The binder covers a patch of GDP-mannose pyrophosphatase from Adhaeribacter where a helix runs beside an exposed β-strand. The helix carries several glutamates, while the strand offers backbone hydrogen bonds and a mix of charged and hydrophobic side chains.

Target sequence: MKIKERKTVFNGFFRVENVTLEHKGNTLERDLVIPKNGVAALVFDTVKKEYILIEQYRLPAEKPLIEIVAGLVDKEHEKPEETIVREIEEETGYEVDKLEPIRCFYTTPGSYAEKIWLYYAEVSHKSGEGGGVDSEHEDIKTVTYTAEKLFEADFEDAKTLIAVLWEKSKACC

Starting design, a 75-residue minibinder: RRRRRLLREIERLASRNRFSIRTLGGRLYLYRGDNFRFAFNGDNDAALFALYEFLKSKDADITLEDLIDFFRRRQ

Here is the predicted structure of the unmutated complex.
């Protein structure tokens, strides 16, 4: 397939494009949603031996969801690995001791251009309150899980499920 | 002054093994090319010296797995 034309049809928090494609002499049109990319991390407290997750209201679900720490890649000149360190410290109040990448993946590649850089992080020392930043009007609440609870929980968020399954696979075999 | 010299040597040895290191907020971020591989809190001088000794003891064939195993064995 070959892209012939891009046309912005909405430009708010998300950008929506109508894209004209050529395939085997035929013209196709597709709508493409272009968000900011994301970062997320499964956070483990090495002192308490517990995972730190976040509860926050999610409009598409119309309820609070429990998820791993996450944020948007939205600062100029900030790399994804730097963004997630900042987000962990802002949301949990913990300093990041170790960080390693898990995967980078498309969340919904049919029409949504979001990529997420997913990480595993270890923390041990809390120096702040967490709960997000006032200027972003975030209402974020930390929730802790033992490994047993984490592996048994019914999470409804894809990046959280991926991180938990990755963590479970490290412990198995 | 001694810390800066140690950091420069760590960077030189990492570069021989095709890793680059960036320091930000007291953390060391390790890259291979443009790909982020690992970060850790570098405020512990003993941890920095242990990393230096590890890098110094290896030939130019340090793999990503070797480095991750090194960091995982440290408490």
């Amino acid at each position: 397939m070959k892209i012939k034309e891009r046309k912005t049809v909405f430009n708010g928090f998300f950008r929506v494009e109508n894209v004209t494609l050529e395939h085997k002499g035929n013209t196709l049109e597709r709508d493409l949603v272009i968000p900011k990319n994301g970062v997320a991390a499964l956070v483990f407290d090495t002192v308490k031996k517990e995972y730190i997750l976040i509860e926050q209201y999610r409009l598409p679900a119309e309820k609070p969801l429990i998820e791993i720490v996450a944020g948007l890649v939205d600062k100029e000149h900030e790399k994804p690995e730097e963004t997630i360190v900042r987000e962990i410290e802002e949301e949990t109040g913990y300093e990041v001791d170790k960080l390693e990448p898990i995967r980078c993946f498309y969340t919904t590649p049919g029409s949504y251009a979001e990529k997420i850089w997913l990480y595993y992080a270890e923390v041990s020392h809390k120096s702040g309150e967490g709960g997000g930043v006032d200027s972003e009007h975030e209402d974020i609440k930390t929730v802790t899980y033992t490994a047993e609870k984490l592996f048994e929980a019914d999470f409804e968020d894809a990046k959280t499920l991926i991180a938990v399954l990755w963590e479970k696979s490290k412990a198995c075999c | 002054r001694r810390r800066r010299r140690l950091l420069r040597e760590i960077e030189r040895l990492a570069s021989r093994n095709r890793f680059s290191i960036r320091t930000l907020g007291g953390r060391l971020y390790l890259y291979r090319g443009d790909n982020f591989r690992f970060a850790f809190n570098g405020d512990n001088d003993a941890a920095l010296f242990a990393l230096y000794e590890f890098l110094k003891s290896k030939d130019a064939d340090i793999t990503l797995e070797d480095l991750i195993d090194f960091f995982r064995r440290r408490q």

Every structure here, and every verdict on whether binding rises, falls or holds, comes from computation rather than measurement.

At the start, the binder's third strand pairs with the target's strand: its Ala39 and Asn41 make backbone hydrogen bonds to target Leu99 and Asp97. The binder's first two strands face the helix, near target Glu81, Glu82, Val85 and Glu89. Each candidate is built on the best design so far and compared with it.

Looking at Leu24→Lys with Phe38→Ala, the predicted verdict on binding is favorable. On the binder's first strand, Leu24 rests against target Glu82 without answering its charge; lysine keeps that contact and adds a salt bridge. On the third strand, alanine gives up phenylalanine's contacts with target Lys98 and Glu100 and only grazes Leu99 and Pro101. Binder Ala47 comes to rest on target Asp97, while binder Arg72 loses its salt bridge to Glu100. The new charge pair is a plausible source of the gain, though the substitutions are not tested separately. Both are carried forward.

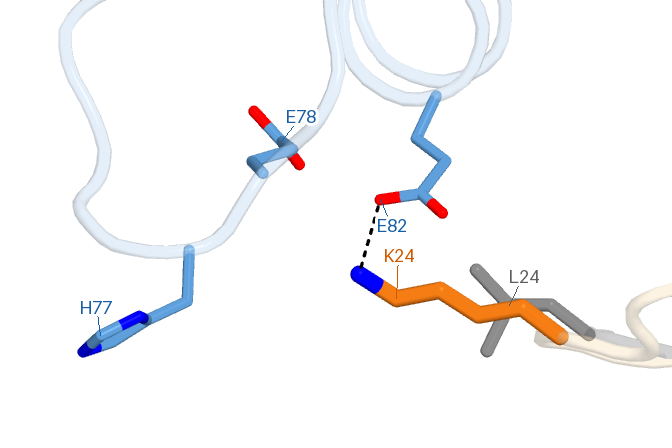
Leu24→Lys near target His77, Glu78 and Glu82, with the old side chain in gray, the new one in orange and target residues in blue. Here and below, any dashes link polar atoms that lie close in one sampled model; only those that persist from model to model count as bonds in the text.

Next comes Ala39→Met, flagged as probably tighter in the model than the best design so far. Alanine at this third-strand position offers only its backbone hydrogen bond to target Leu99. Methionine preserves the bond and lays a flexible, nonpolar side chain against target Val96 and Leu99, which likely explains the improvement. Binder Asn44 also gains a hydrogen bond to target Asp97, while binder Arg27 loses its side-chain contact with Val96. Met39 is kept.

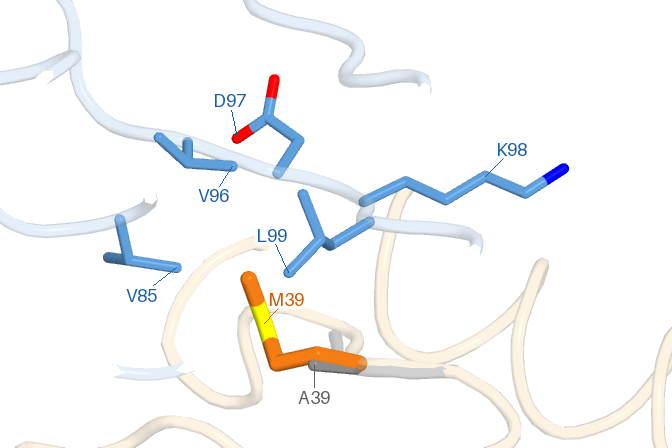
Ala39→Met beside target Val85, Val96, Asp97, Lys98 and Leu99.

According to the structural model, Tyr29→Trp, Arg37→Met and Met39→Gln together greatly decrease binding. On the second strand, tryptophan retains tyrosine's contacts with target Glu81 and Glu82 and reaches Val85. Position 37 stays at the fringe, near target Pro101. Gln39 holds on to target Leu99 but loses Val96, and binder Ala47 leaves target Asp97. Putting a polar amide into a hydrophobic spot may be costly, but the other substitutions could share the blame.

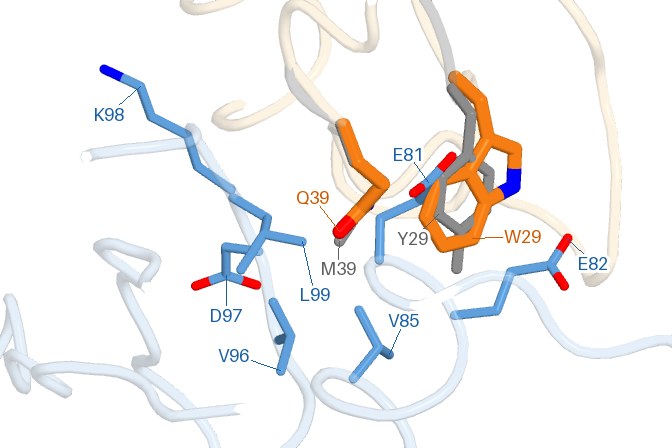
Met39→Gln and Tyr29→Trp among target Glu81, Glu82, Val85 and Val96 through Leu99.

A binder with Lys24→Met, Arg27→Ile and Phe40→Trp is predicted to be a much weaker hit than the best design so far. The model cannot place it reliably, so only the old contacts can guide us. Lys24 forms a salt bridge with target Glu82, and Arg27, on the second strand, forms one with Glu89 and hydrogen-bonds to the Val96 backbone. Nonpolar replacements can do none of this, which may leave the acidic helix poorly matched. The effect of enlarging Phe40, which lies against target Lys98, cannot be separated out.

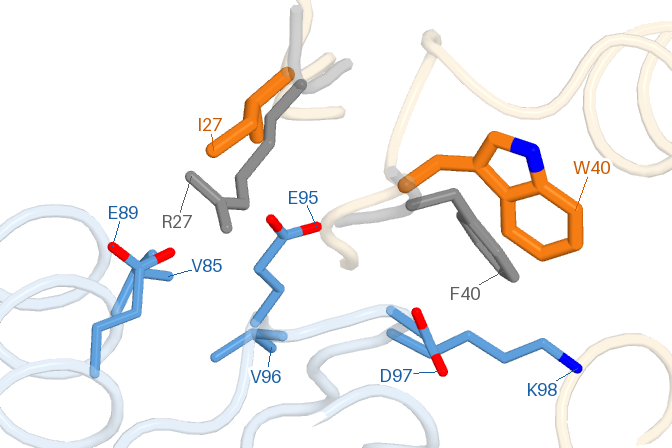
Arg27→Ile and Phe40→Trp, shown with target Val85, Glu89 and Glu95 through Lys98.

For Tyr29→Ile with Ala38→Ile, the computed verdict is strongly unfavorable. Tyrosine's ring lies against target Glu81 and Glu82, whereas the shorter, branched isoleucine finds no lasting contact. Ile38 merely brushes target Lys98 and Leu99, offering little in return. Binder Phe36 picks up target Glu100, but binder Arg27 loses its hydrogen bond to Val96. Losing the ring's cover over the helix is a reasonable, though unisolated, explanation.

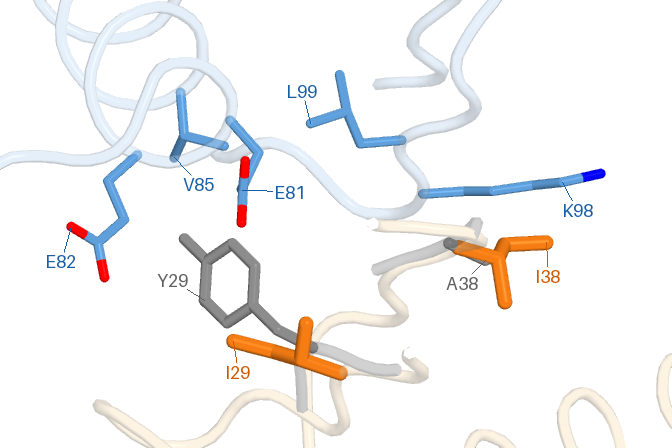
Tyr29→Ile and Ala38→Ile near target Glu81, Glu82, Val85, Lys98 and Leu99.

The combination of Phe36→Trp, Phe40→Met and Ala47→Leu is flagged as probably far looser in the model than the best design so far. Phe36, on the third strand, nestles among target Glu81, Leu99, Pro101 and Tyr119; tryptophan keeps only Pro101. Met40 loses target Lys98 and only skims Asp97, and Leu47, in the second helix, lacks alanine's contact with Asp97. The whole binder shifts. Its Arg37 gains a salt bridge to target Glu81, but its Arg27 and Asn44 lose their hydrogen bonds. The larger side chains at 36 and 47 may not fit the original arrangement.

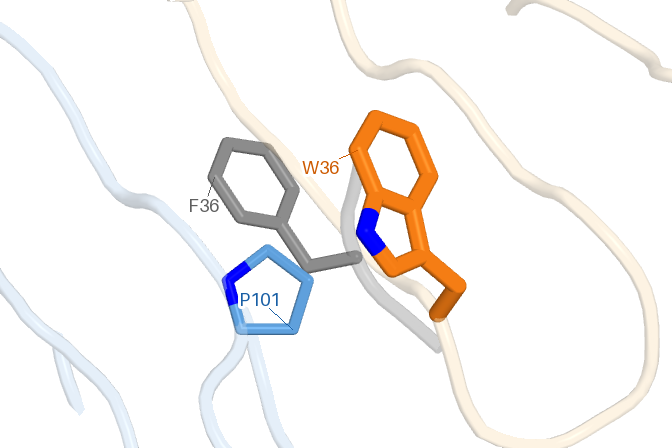
Phe36→Trp beside target Pro101, with the old binder laid onto the new pose.

In the structural model, Asn41→Lys decreases binding. Lysine keeps asparagine's backbone hydrogen bond and side-chain contact with target Asp97, and even adds a salt bridge to Glu95. However, binder Asn44 and Ala47 both lose their hold on Asp97. The compact asparagine seems to support a local arrangement worth more than an extra charge pair, so a substitution should be judged by its neighbors' contacts as well as its own.

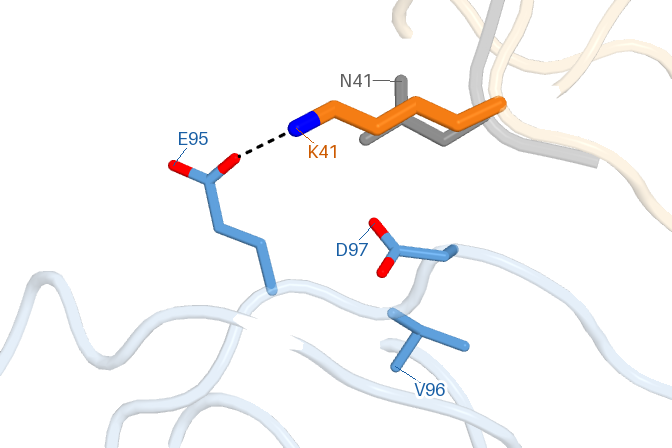
Asn41→Lys near target Glu95, Val96 and Asp97.

With Arg37→Gln and Phe40→Tyr, the binder is predicted to be comparable to the best design so far. Glutamine, like arginine, only skirts target Pro101, and tyrosine's ring meets target Lys98 as phenylalanine's does. Binder Arg27 loses its hydrogen bond to the target's Val96 backbone with no evident net cost. Both substitutions appear tolerated, but neither is adopted.

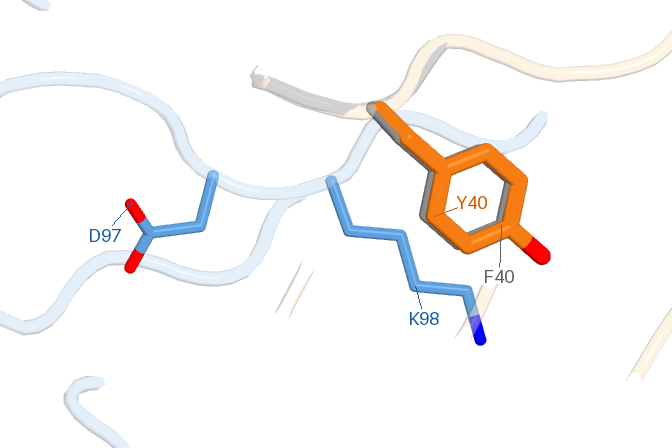
Phe40→Tyr beside target Asp97 and Lys98.

Turning to Arg27→Lys, Ala50→Asp and Gln75→Arg, the predicted verdict is favorable. Lys27 preserves arginine's salt bridge to target Glu89 and contact with Val85, and trades the backbone hydrogen bond for nonpolar contact with Val96. Nearby, binder Tyr29 reaches target Val85, Tyr31 reaches Lys79 and Met39 reaches Lys98. The slimmer lysine may let the sheet settle closer. Positions 50, in the second helix, and 75, at the chain's end, have no stable target contact before or after, although indirect effects remain possible. All three are carried forward.

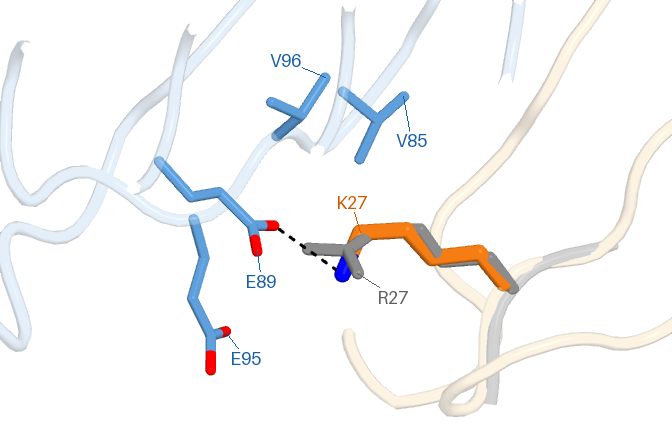
Arg27→Lys among target Val85, Glu89, Glu95 and Val96.

Lys24→Met with Phe36→Leu is flagged as probably looser in the model than the best design so far. Methionine still touches target Glu82 but cannot form lysine's salt bridge. Binder Arg22 loses its own bridge to Glu82, and binder Tyr29 slips off Glu82 and Val85. Leu36 retains target Glu81 but lets go of Leu99, Pro101 and Tyr119. Either the missing charge or the missing ring could account for the decline.

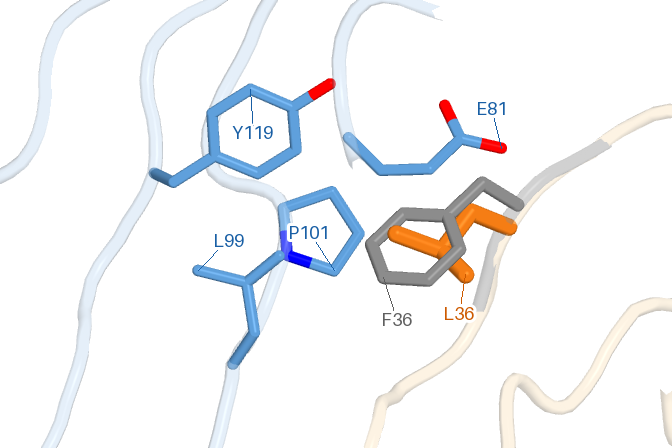
Phe36→Leu near target Glu81, Leu99, Pro101 and Tyr119.

According to the structural model, Arg22→Glu leaves binding about the same. On the first strand, arginine forms a salt bridge with target Glu82 but sits near the like charge of target Lys79. Glutamate pairs with Lys79 instead, while binder Tyr29 and Met39 lose touch with target Val85 and Lys98, respectively. With both charges on offer here, the reversal seems to exchange one partner for another. Arg22 stays.

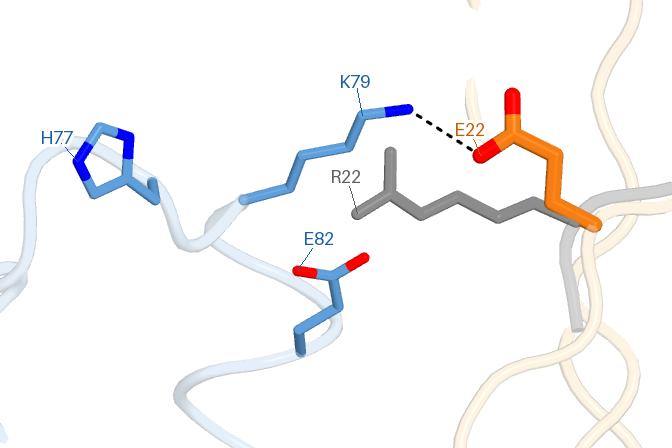
Arg22→Glu near target His77, Lys79 and Glu82.

A binder with Phe36→Asn is expected to be a far weaker hit than the best design so far. The small, polar asparagine gives up the ring's contacts with target Glu81, Leu99 and Tyr119 and hardly reaches Pro101. Since nothing else is substituted, this candidate directly shows the importance of position 36, probably as a nonpolar anchor between the target's helix and sheet.

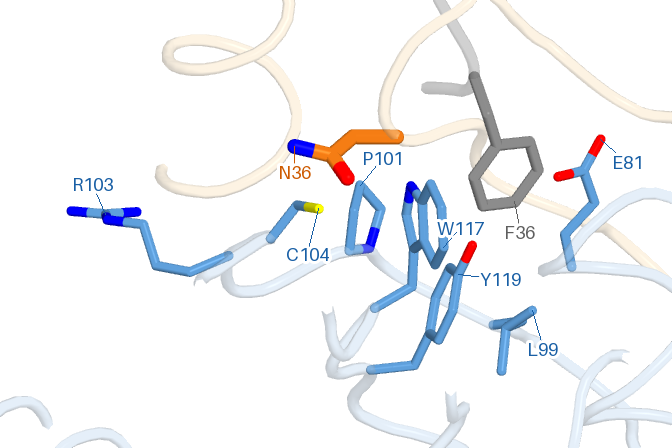
Phe36→Asn, shown with target Glu81, Leu99, Pro101, Arg103, Cys104, Trp117 and Tyr119.

For Thr23→Ala with Phe71→Val, the computed verdict is neutral. Neither position, one on the first strand and one in the third helix, is in sustained contact with the target before or after, which fits the result. Binder Tyr29 loses target Val85 without apparent penalty. The substitutions are not kept.

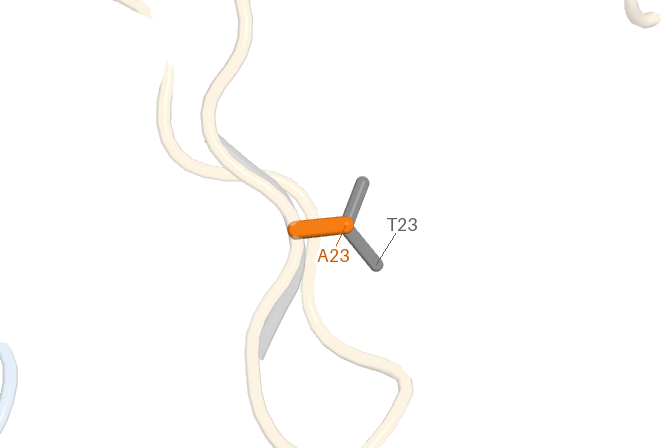
Thr23→Ala, with no target residue close enough to be drawn.

Lys24→Arg, Phe36→Lys and Phe40→His together are flagged as probably much looser in the model than the best design so far. No dependable bound structure emerges, so the new contacts are unknown. Arginine could in principle keep the salt bridge to target Glu82, but Lys36 replaces the ring lying against target Leu99, Pro101 and Tyr119 with a charged chain, and His40 offers target Lys98 a more polar ring. Given the asparagine result, position 36 is the leading suspect.

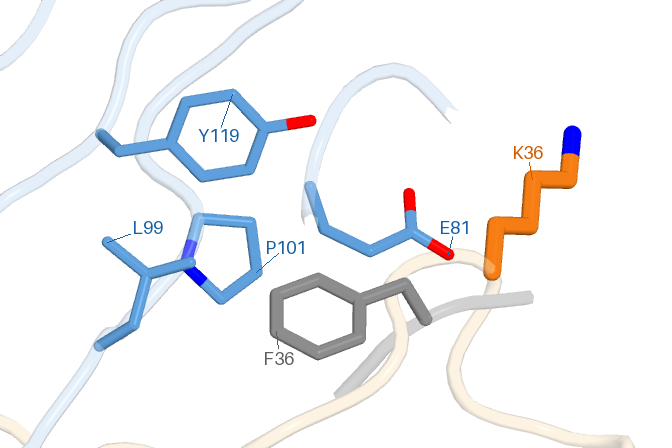
Phe36→Lys near target Glu81, Leu99, Pro101 and Tyr119, with the variant laid onto the earlier design's pose.

The structural model has Leu51→Phe decreasing binding. Neither side chain at this second-helix position makes lasting contact with the target. Binder Phe71 now meets target Lys98, while binder Phe40 loses Lys98 and Asn44 loses its hydrogen bond to Asp97. The bulkier ring may disturb the binder's own packing, but the contacts do not establish a cause.

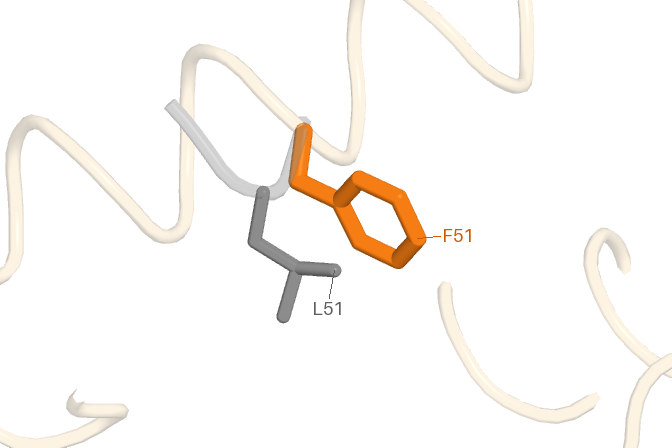
Leu51→Phe, with no target residue near enough to be drawn.

The best design overall carries Leu24→Lys, Arg27→Lys, Phe38→Ala, Ala39→Met, Ala50→Asp and Gln75→Arg. It is predicted to bind far better than the starting design, and its interface is modelled with confidence.

Final sequence: RRRRRLLREIERLASRNRFSIRTKGGKLYLYRGDNFRAMFNGDNDAALFDLYEFLKSKDADITLEDLIDFFRRRR

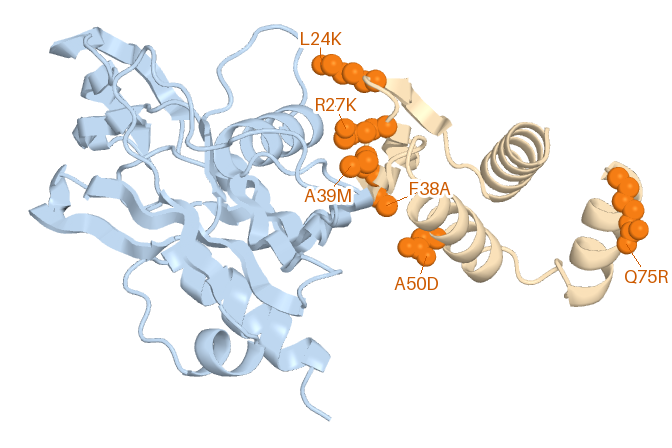
The whole final complex, with the target in pale blue, the binder in pale orange and the side chains that differ from the start as orange spheres.

For this target, the predictions favor a binder that pairs its backbone with target Asp97 and Leu99 and fills the nonpolar surface alongside. That means phenylalanine at binder position 36, against target Leu99, Pro101 and Tyr119, and methionine at 39, against Val96 and Leu99. Along the acidic helix, they favor lysines at binder positions 24 and 27, facing target Glu82 and Glu89, with the binder's Tyr29 and Tyr31 covering Glu81. Around target Asp97, the binder's compact Asn41, Asn44 and Ala47 are best preserved, and either phenylalanine or tyrosine at 40 suits target Lys98. Binder positions 22, 23, 37 and 71 appear more forgiving. The predictions argue against a small polar residue at 36, lysine at 41 and extra bulk at 51. Less directly, from combined substitutions, they also argue against removing the positive charges at 24 and 27, replacing Tyr29 or making position 39 polar.